Design review: an 85-residue minibinder against a bacterial phosphatase-domain protein

The target is a tyrosine specific protein phosphatases domain-containing protein from unclassified Acidobacteriota, and the sequence shown may be only one domain of it. Every structure discussed here is a computed model, and every effect on binding is a prediction drawn from such models, not a measurement.

Target sequence: MSFDRVTELVWVGSRVASRDDYRRLCAQGIRACVDMKQEGADPWAFEAFLWLPTPDHEPPTEIHLRLGVAFLRECEAEGLPVFVTCQAGVGRSPTLVLAHLLSGRFREAGVQTALEFLRARRPLVRPSPGQIEAARRAASGLGETSPSLDPVAPGTS

Starting binder, the first reference: VRPFPRFEGVSDEDGDDENDVFREAFDELGERFGSAVNADNLGDIDEDDPDLAELLEILAKDDLSEDEAEAALRLALRLFFKYRR

Here is the predicted structure of the unmutated complex.
């Protein structure tokens, strides 16, 4: 099992395959999980859990990415560390994390910058082109988690 | 789509309080959208909480739109975080 911290509260990694794996996540303060394996969910005793069954190597659906980002945002608003997982932690789960980054802090910086940020923290991350496009599309349909988009008032100095 | 596994302790305790209604609402979300919370970590829920009423109203529908599914998930998480011990 491998897992990496991407942001202050969002972690990404491989399957929680054993009680010891679950305990290692708990030791980091992780109490919430998004599991993206169509093969089966591993809920263990996470306090909050979301299953978004996605076939291996395929893009998550737009509704799954929408629900996944909503789950991550609610955990972040609560200050609760959250783990995003699939089998290997290289395609499906990084796709959701990428959508989340693009819907928030990387909205202006774009896909390449967000993906580089993610891969710097988990070098194993390798979403397919279809997965990257699904993340981009889902994020473009989502609102920001942060500052107002109020237009700058013209003519003020 | 594989069936969502239930938390083993969710439905085997006595069902005499408002936590059972919330637990049942989260079980319904699990069956429809693969979401769950560990209701054993809940404290006392205010049965008059408008977020609970709104969640139950959404979940009473046979089919949920994508907007309704997102709203139900967000309400359920907010209720869980508000009342967890």
């Amino acid at each position: 099992m491998s897992f990496d911290r991407v942001t202050e509260l969002v972690w990404v990694g491989s399957r929680v395959a054993s009680r010891d794996d679950y305990r290692r996540l708990c030791a980091q303060g992780i109490r919430a999980c998004v599991d993206m394996k169509q093969e089966g969910a591993d809920p263990w005793a996470f306090e909050a859990f979301l299953w978004l069954p996605t076939p291996d190597h395929e893009p998550p659906t737009e509704i799954h990415l929408r629900l996944g980002v909503a789950f991550l945002r609610e955990c972040e608003a609560e200050g609760l560390p959250v783990f995003v997982t699939c089998q290997a932690g290289v395609g499906r789960s990084p796709t959701l994390v990428l959508a989340h980054l693009l819907s928030g802090r990387f909205r202006e910086a774009g896909v390449q910058t967000a993906l580089e940020f993610l891969r710097a923290r988990r070098p194993l991350v390798r979403p397919s082109p279809g997965q990257i496009e699904a993340a981009r599309r889902a994020a473009s349909g989502l609102g920001e988690t942060s500052p107002s988009l109020d237009p700058v008032a013209p003519g003020t100095s | 789509v594989r069936p969502f596994p239930r938390f083993e302790g969710v439905s085997d305790e006595d069902g005499d309080d408002e936590n059972d209604v919330f637990r049942e609402a989260f079980d319904e979300l699990g069956e429809r959208f693969g979401s769950a919370v560990n209701a054993d970590n809940l404290g006392d829920i205010d049965e008059d909480d408008p977020d609970l009423a709104e969640l139950l109203e959404i979940l009473a529908k046979d089919d949920l739109s994508e907007d309704e599914a997102e709203a139900a998930l967000r309400l359920a998480l907010r209720l869980f975080f508000k009342y967890r011990r």

The first mutant carried one change, Leu77Gly, in the binder's third helix. For Leu77Gly, predicted affinity showed a large loss against the reference, which stayed in place. In the reference, Leu77 rested against the target's Phe71 and the carbon chain of its Glu74. Glycine has no side chain to put there, and the model no longer settled on a trustworthy placement for this residue, so no new contacts can be described. The likely reason is the loss of a greasy side chain beside an aromatic one.

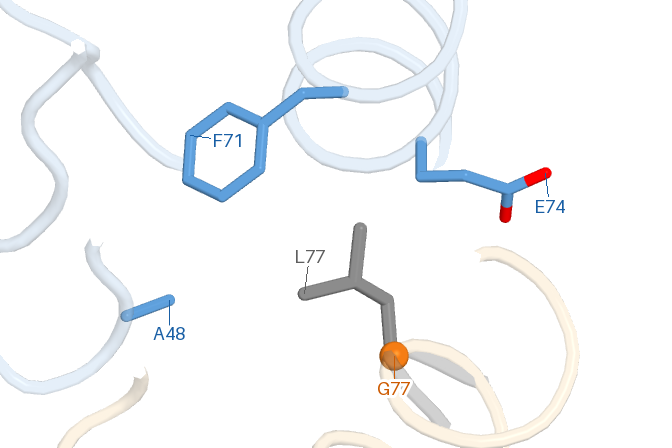
Leu77Gly laid onto the earlier design's pose, with the old side chain in gray, the new residue in orange and the target's Ala48, Phe71 and Glu74 in blue. The close-ups each come from a single predicted structure, whose polar contacts are dashed; the text goes by what most predictions agree on, which may be fewer bonds.

The next mutant, Arg84Ile, changed a loop residue near the binder's C-terminal end. Swap in Arg84Ile and the binder ended up much weaker, by prediction, so the reference was kept. Arg84 had lain along the target's Glu78 and formed a salt bridge with it. Ile84 made only slight contact with the target's Glu47 and Ala48. The whole pose also moved: the backbones of the binder's Ala36 and Asn38 exchanged their hydrogen-bonding partners on the target strand, to Trp51 and Phe49. Isoleucine has no charge to offer an acidic residue, which probably accounts for at least part of the loss.

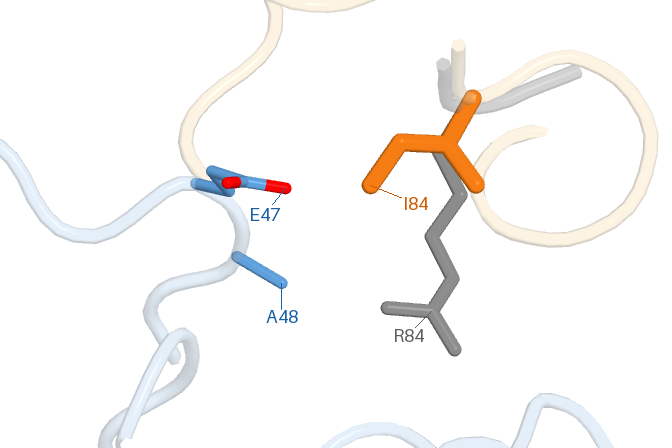
Arg84Ile, with the old binder laid onto the new pose, near the target's Glu47 and Ala48.

Phe7Val + Ala39Val came next, one change in the N-terminal loop and one in the binder's first strand. Entry for Phe7Val + Ala39Val, binder against the target: a predicted improvement on the reference, so both changes were carried forward. Phe7 had lain against the target's Pro43, while Val7 held no lasting contact. Ala39 had touched nothing steadily, and Val39 only grazed Glu47 and Ala48. The pose shifted as well. The binder's Phe4 took up a place on Pro43, and Phe33 settled on the target's Ile63 while its backbone hydrogen bonded to His64. The binder's Pro5 lost its contact with Ala41. Since the two changes arrived together, neither can be credited alone, and the rearrangement may matter more than either new side chain.

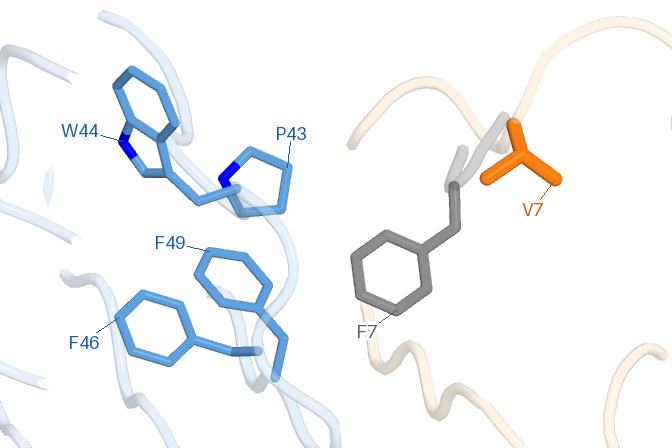
Phe7Val, shown with the target's Pro43, Trp44, Phe46 and Phe49.

Val1Ala then trimmed the first residue of the new reference, in its N-terminal loop. Binding of the binder after Val1Ala was predicted to be on par with that of the reference, which was left unchanged. Neither Val1 nor Ala1 had a steady contact with the target, so there was little for the smaller side chain to lose. Elsewhere, the binder's Asn41 came to rest against the target's Glu47, with no visible benefit.

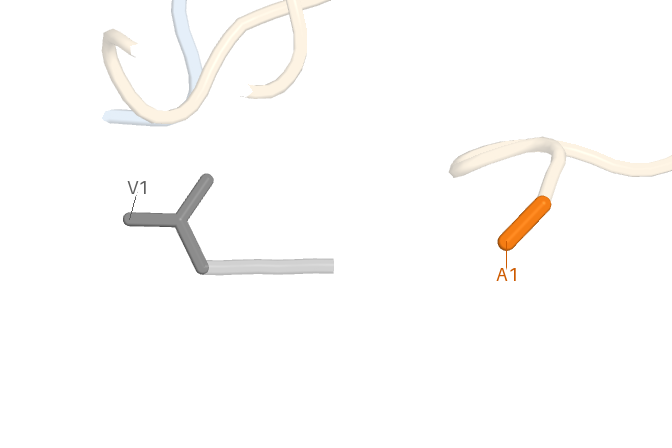
Val1Ala, with the old binder laid onto the new pose and no target residue close enough to be drawn.

Arg84His returned to the C-terminal loop position. For Arg84His, predicted affinity showed a loss, and the reference kept its arginine. In this reference, Arg84 formed its salt bridge with the target's Glu47. His84 still reached Glu47, but through a hydrogen bond, and the binder's Asp40 gained a contact with the same glutamate. Histidine usually carries less positive charge than arginine, so it was probably a poorer partner for an acidic neighbor. That reading also fits the larger predicted loss with the uncharged isoleucine.

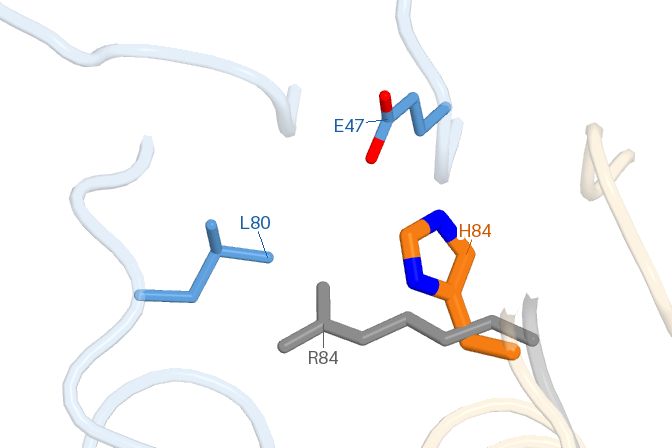
Arg84His, shown with the target's Glu47 and Leu80.

Phe4Leu replaced an aromatic residue in the N-terminal loop with a smaller, greasy one. Swap in Phe4Leu and the binder was predicted to bind just like the reference, so Phe4 stayed. This is surprising from the contacts alone. Phe4 had rested on the target's Ala41, Pro43 and Trp51, whereas Leu4 held no steady contact with any of them. The model gives no clear account of why nothing was lost. It does suggest that the contacts made by Phe4 contributed less than their number implies.

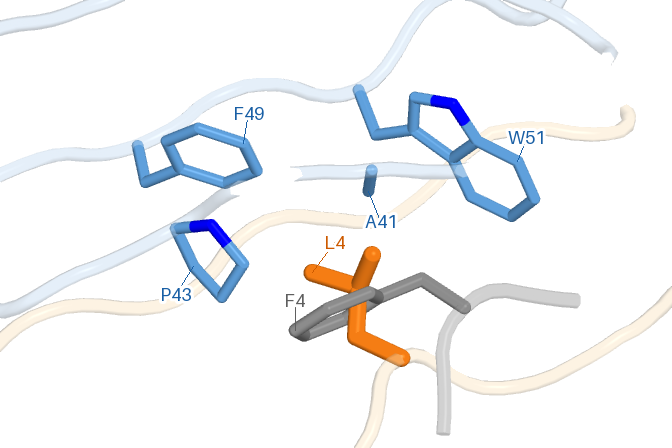
Phe4Leu, shown with the target's Ala41, Pro43, Phe49 and Trp51.

Leu77Phe put a larger, aromatic side chain at the helix position where glycine had been tried. Entry for Leu77Phe, binder against the target: a predicted regression from the reference, which was retained. The contacts would not have suggested this. Phe77 kept Leu77's neighbors, the target's Phe71 and Glu74, and added Ala48. The extra bulk may have fitted less comfortably, but the listed contacts do not show a clash, so that remains a guess.

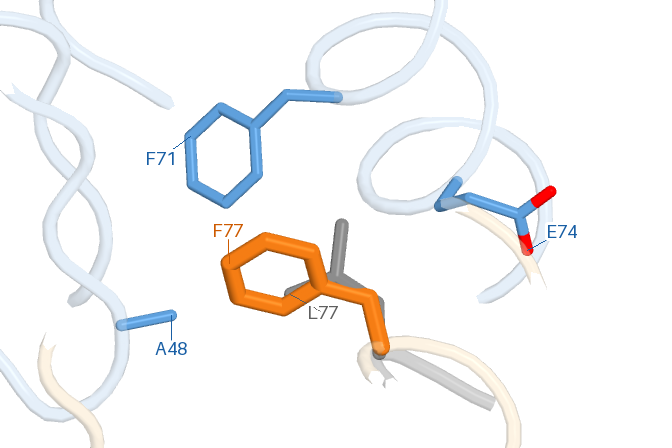
Leu77Phe, shown with the target's Ala48, Phe71 and Glu74.

Asp40Asn + Asp67Glu paired a change in a loop after the first strand with one in the third helix. Binding of the binder after Asp40Asn + Asp67Glu was predicted to be on par with that of the reference, and neither change was kept. Asn40 preserved the backbone pairing with the target's Glu47, and its side chain added a hydrogen bond to the backbone of Phe46. Glu67, although still acidic, lost the salt bridge that Asp67 had made with the target's Arg66, and the binder's Glu66 lost its own bridge to that arginine. Arg84 meanwhile gained a salt bridge with Glu78. These gains and losses may have offset one another, but the paired test cannot separate them.

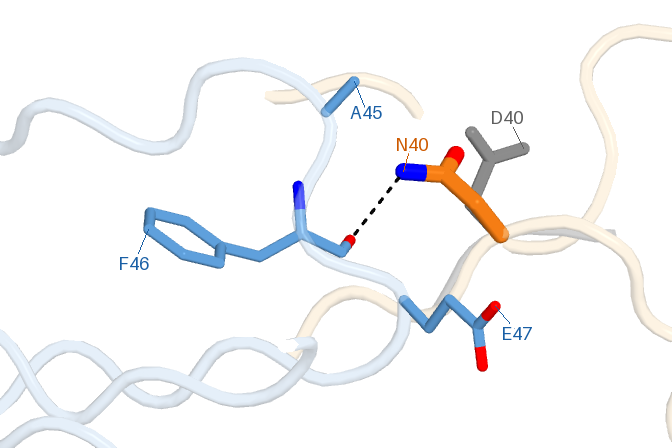
Asp40Asn, shown with the target's Ala45, Phe46 and Glu47.

Leu77Asn tried a polar side chain at the same helix position. For Leu77Asn, predicted affinity showed a large loss, and the reference stood. The side chain of Asn77 made a hydrogen bond to the backbone of the target's Leu67, but the contacts with Phe71 and Glu74 were gone. The binder's Phe81 picked up Ala48 and Phe71, while Phe4 lost Pro43, and Asp67 lost its bridge to Arg66. A polar group was probably a poor substitute for a greasy one here, even with a new hydrogen bond.

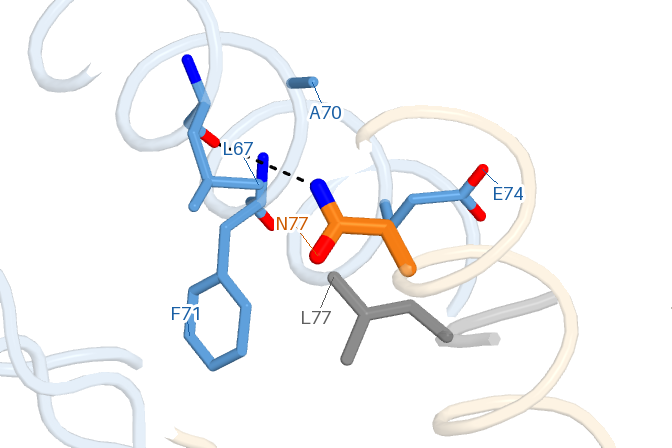
Leu77Asn, with the old binder laid onto the new pose, near the target's Leu67, Ala70, Phe71 and Glu74.

Ala36Tyr placed a large aromatic residue in the binder's first strand. Swap in Ala36Tyr and the binder was predicted to bind just like the reference, so alanine remained. Ala36 had touched the target's Trp51 and paired with it through the backbone. Tyr36 kept both contacts and added Phe49, and the binder's Val39 gained Ala48. The added aromatic contact brought no predicted gain, and the contacts do not say why.

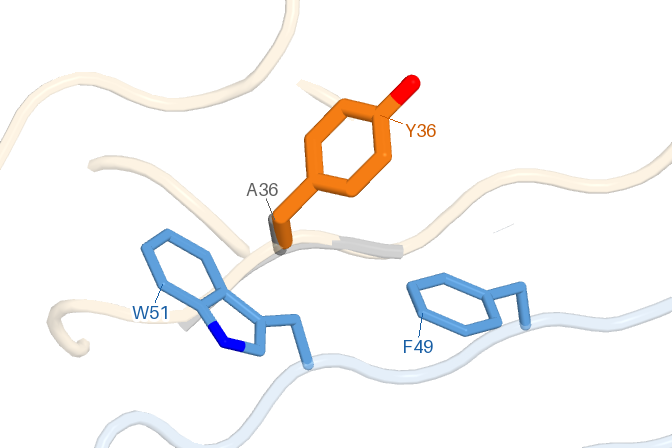
Ala36Tyr, shown with the target's Phe49 and Trp51.

Phe4Tyr + Glu70Phe combined an N-terminal loop change with one in the third helix. Entry for Phe4Tyr + Glu70Phe, binder against the target: a predicted regression from the reference, and both changes were dropped. Tyr4 lost the steady contacts of Phe4 with Ala41, Pro43 and Trp51. Phe70 rested on the target's Ile63, Arg66 and Leu67, but the salt bridge between Glu70 and Arg66 disappeared, and the binder's Arg74 lost its packing against Glu74. The missing acid at position 70 is a plausible cause, since losing the same Phe4 contacts had cost nothing with leucine. Tyrosine was never tested alone, however, so the blame is not settled.

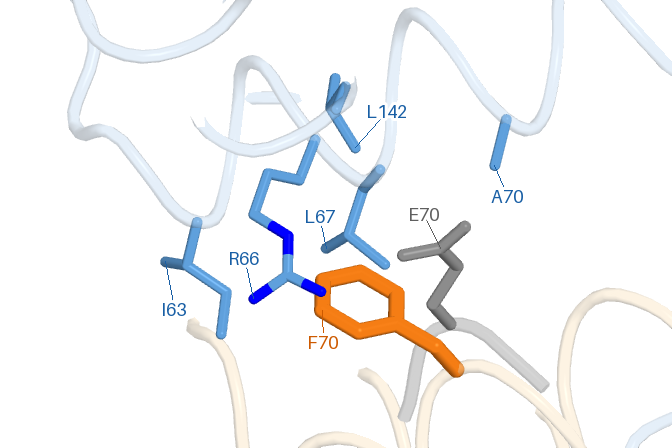
Glu70Phe, shown with the target's Ile63, Arg66, Leu67, Ala70 and Leu142.

Ser35Val changed a loop residue just ahead of the first strand. Binding of the binder after Ser35Val was predicted to be better than that of the reference, and the mutant became the new reference. Ser35 had only brushed past the target's Trp51, Leu52, Pro53, His64 and Leu67. Val35 settled firmly against Leu52, His64 and Leu67. Arg84 also gained a salt bridge with Glu78, while the backbone of the binder's Gly34 gave up a hydrogen bond to His64. Valine is greasier than serine, which probably suited the two leucines.

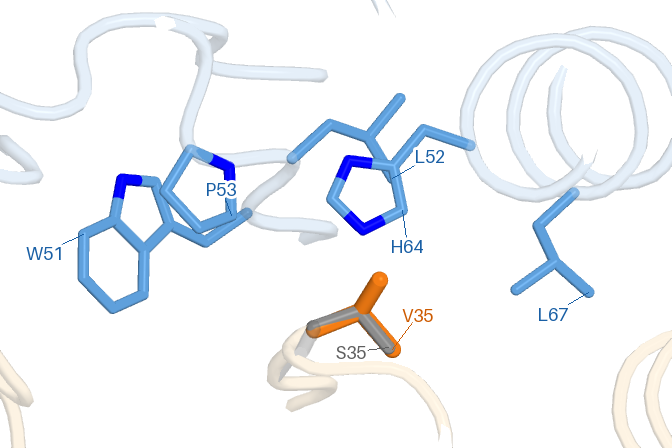
Ser35Val, shown with the target's Trp51, Leu52, Pro53, His64 and Leu67.

Arg2Pro + Asp40Arg altered the N-terminal loop and the loop after the first strand. For Arg2Pro + Asp40Arg, predicted affinity showed parity, so the reference was unchanged. Arg2 had made only a faint contact with the target's Trp51, and Pro2 made no steady one. Arg40 kept the backbone pairing with Glu47 and added packing on Ala45 and Glu47. Reversing the charge at position 40 brought no net predicted benefit in this pair, although a small effect from one change could be hidden by the other.

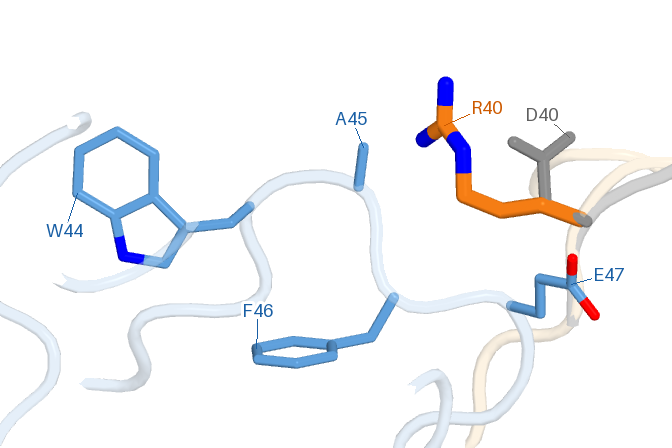
Asp40Arg, shown with the target's Trp44, Ala45, Phe46 and Glu47.

Ala36Gly took the strand position to the other extreme of size. Swap in Ala36Gly and the binder was predicted to bind just like the reference, which kept its alanine. Gly36 lost the small side-chain contact with the target's Trp51 but held the backbone hydrogen bond to it, and the binder's Arg2 moved onto the same tryptophan. With tyrosine also at parity, the backbone pairing that all three residues shared probably matters more here than the side chain.

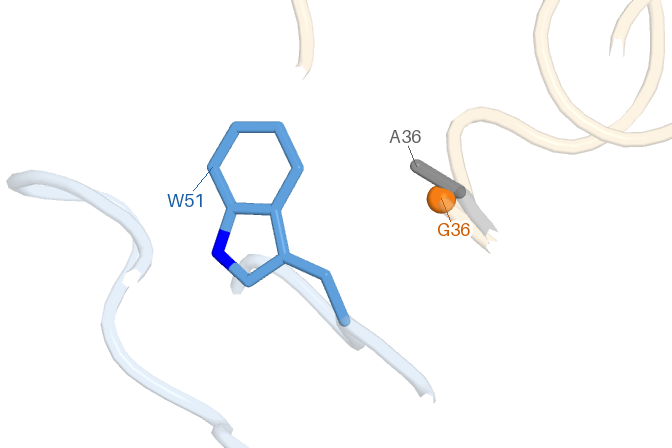
Ala36Gly, shown with the target's Trp51.

Val35Leu lengthened the greasy side chain in the loop before the strand. Entry for Val35Leu, binder against the target: no predicted change from the reference, so Val35 stayed. The pose shifted, and Leu35 left Leu52, His64 and Leu67 to rest on Phe71. The binder's Phe33 lost Ile63 and its backbone bond to His64, while the backbones of Gly34 and Ala36 paired with Trp51 and Phe49. The two greasy residues found different sets of neighbors that were, by prediction, about equally useful.

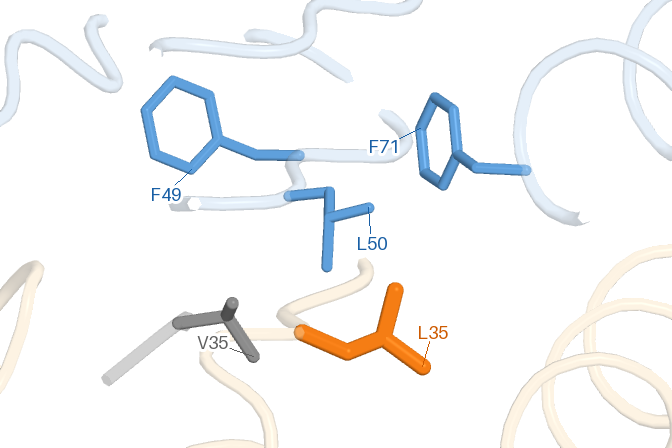
Val35Leu, with the old binder laid onto the new pose, near the target's Phe49, Leu50 and Phe71.

Arg74Leu removed a positive charge from the third helix. Binding of the binder after Arg74Leu was predicted to be worse than that of the reference, and arginine was kept. Arg74 had packed on the target's Ala70 and Glu74 and formed a salt bridge with Glu74. Leu74 only skimmed Leu67 and Ala70. The binder's Phe81 gained Ala48 and Phe71, but Phe80 lost Glu47, and Glu66 lost its bridge to Arg66. The loss of a charge opposite Glu74 is the simplest explanation.

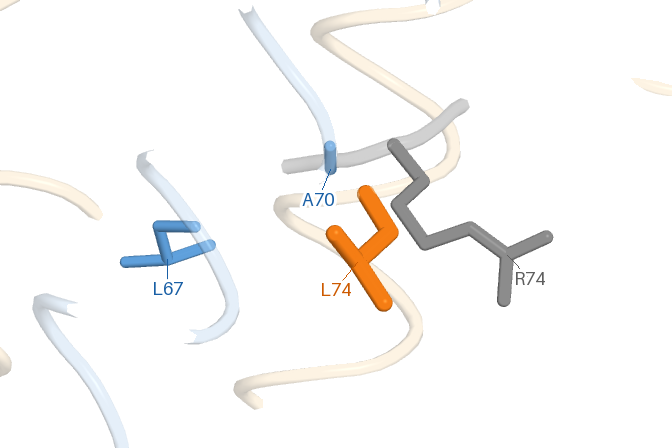
Arg74Leu, with the old binder laid onto the new pose, near the target's Leu67 and Ala70.

Gly30Ser + Asp40Arg joined a change in the first helix to the arginine already seen at position 40. For Gly30Ser + Asp40Arg, predicted affinity showed parity, and the reference was not replaced. Neither Gly30 nor Ser30 touched the target steadily. Arg40 again kept the backbone pairing with Glu47 and packed on Ala45, and this time its side chain formed a hydrogen bond to the backbone of Trp44. As before, the extra contacts did not turn into a predicted gain.

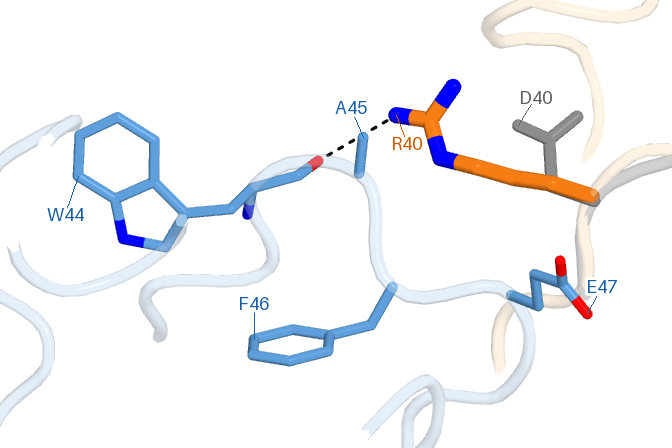
Asp40Arg from the pair with Gly30Ser, shown with the target's Trp44, Ala45, Phe46 and Glu47.

Glu70Asp kept the negative charge in the third helix but shortened its side chain. Swap in Glu70Asp and the binder ended up much weaker, by prediction, so glutamate stayed. Asp70 still formed a salt bridge with the target's Arg66. Around it, however, the binder's Asp67 lost its own bridge to Arg66, Glu66 lost its packing on Ile63, and Asp40 lost its backbone pairing with Glu47. The shorter acid may have disturbed this cluster, though the size of the drop is more than the contacts readily explain.

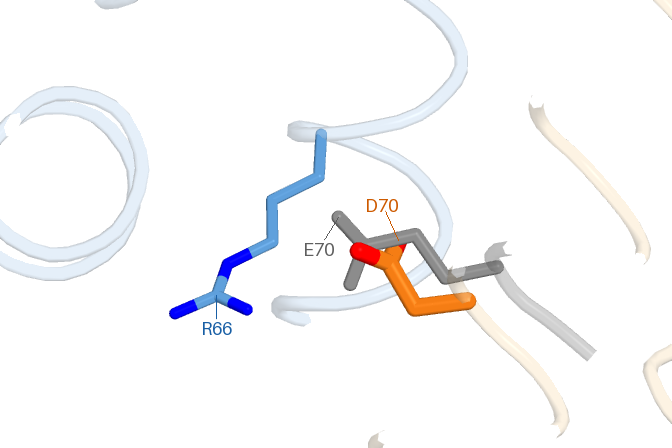
Glu70Asp, with the old binder laid onto the new pose, near the target's Arg66.

The best design overall was therefore the reference carrying Phe7Val, Ala39Val and Ser35Val, predicted to bind better than the starting binder.

Best design: VRPFPRVEGVSDEDGDDENDVFREAFDELGERFGVAVNVDNLGDIDEDDPDLAELLEILAKDDLSEDEAEAALRLALRLFFKYRR

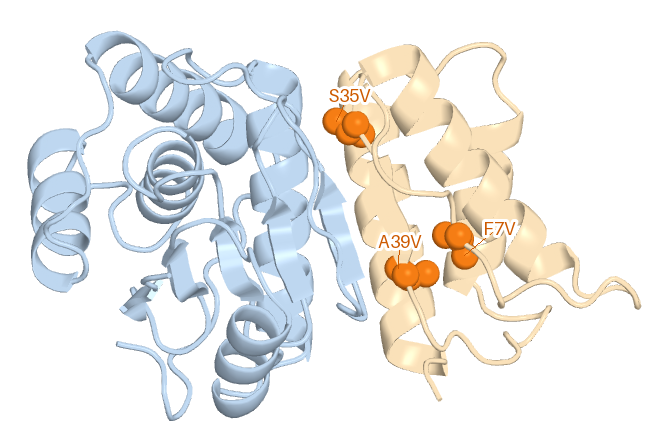
The whole complex, with the target in pale blue, the binder in pale orange and the side chains that differ from the start as orange spheres.

What this target wants, as far as the predictions go, is a third helix that matches its charges around a greasy center. Position 77 favors leucine against the target's Phe71 and Glu74: glycine and asparagine were predicted to cost a great deal, and phenylalanine cost something despite keeping the contacts. Positions 74 and 84 favor arginine facing the acidic Glu74, Glu78 and Glu47. Leucine at 74 and histidine at 84 were predicted to weaken binding, and isoleucine at 84 to weaken it badly. Position 70 favors glutamate opposite Arg66. Aspartate was far worse although it kept the salt bridge, and phenylalanine was worse in a pair that leaves some doubt.

Ahead of the first strand, position 35 favors a greasy side chain. Valine was predicted to improve on serine, and leucine matched valine by another route. Within the strand, position 36 tolerated glycine, alanine and tyrosine alike, so the predictions favor protecting its backbone pairing over enlarging its side chain. Valines at 7 and 39 are worth keeping together, since their separate effects are unknown.

Other positions looked forgiving. Position 1 accepted alanine, and position 4 accepted leucine. Position 40 accepted asparagine and arginine, though only in paired changes. The predictions favor avoiding three things: removing charge from the arginines at 74 and 84, shortening the acid at 70, and putting a polar, missing or oversized side chain at 77. They also advise against judging a change by its contacts alone, since several mutants gained contacts without any predicted gain in binding.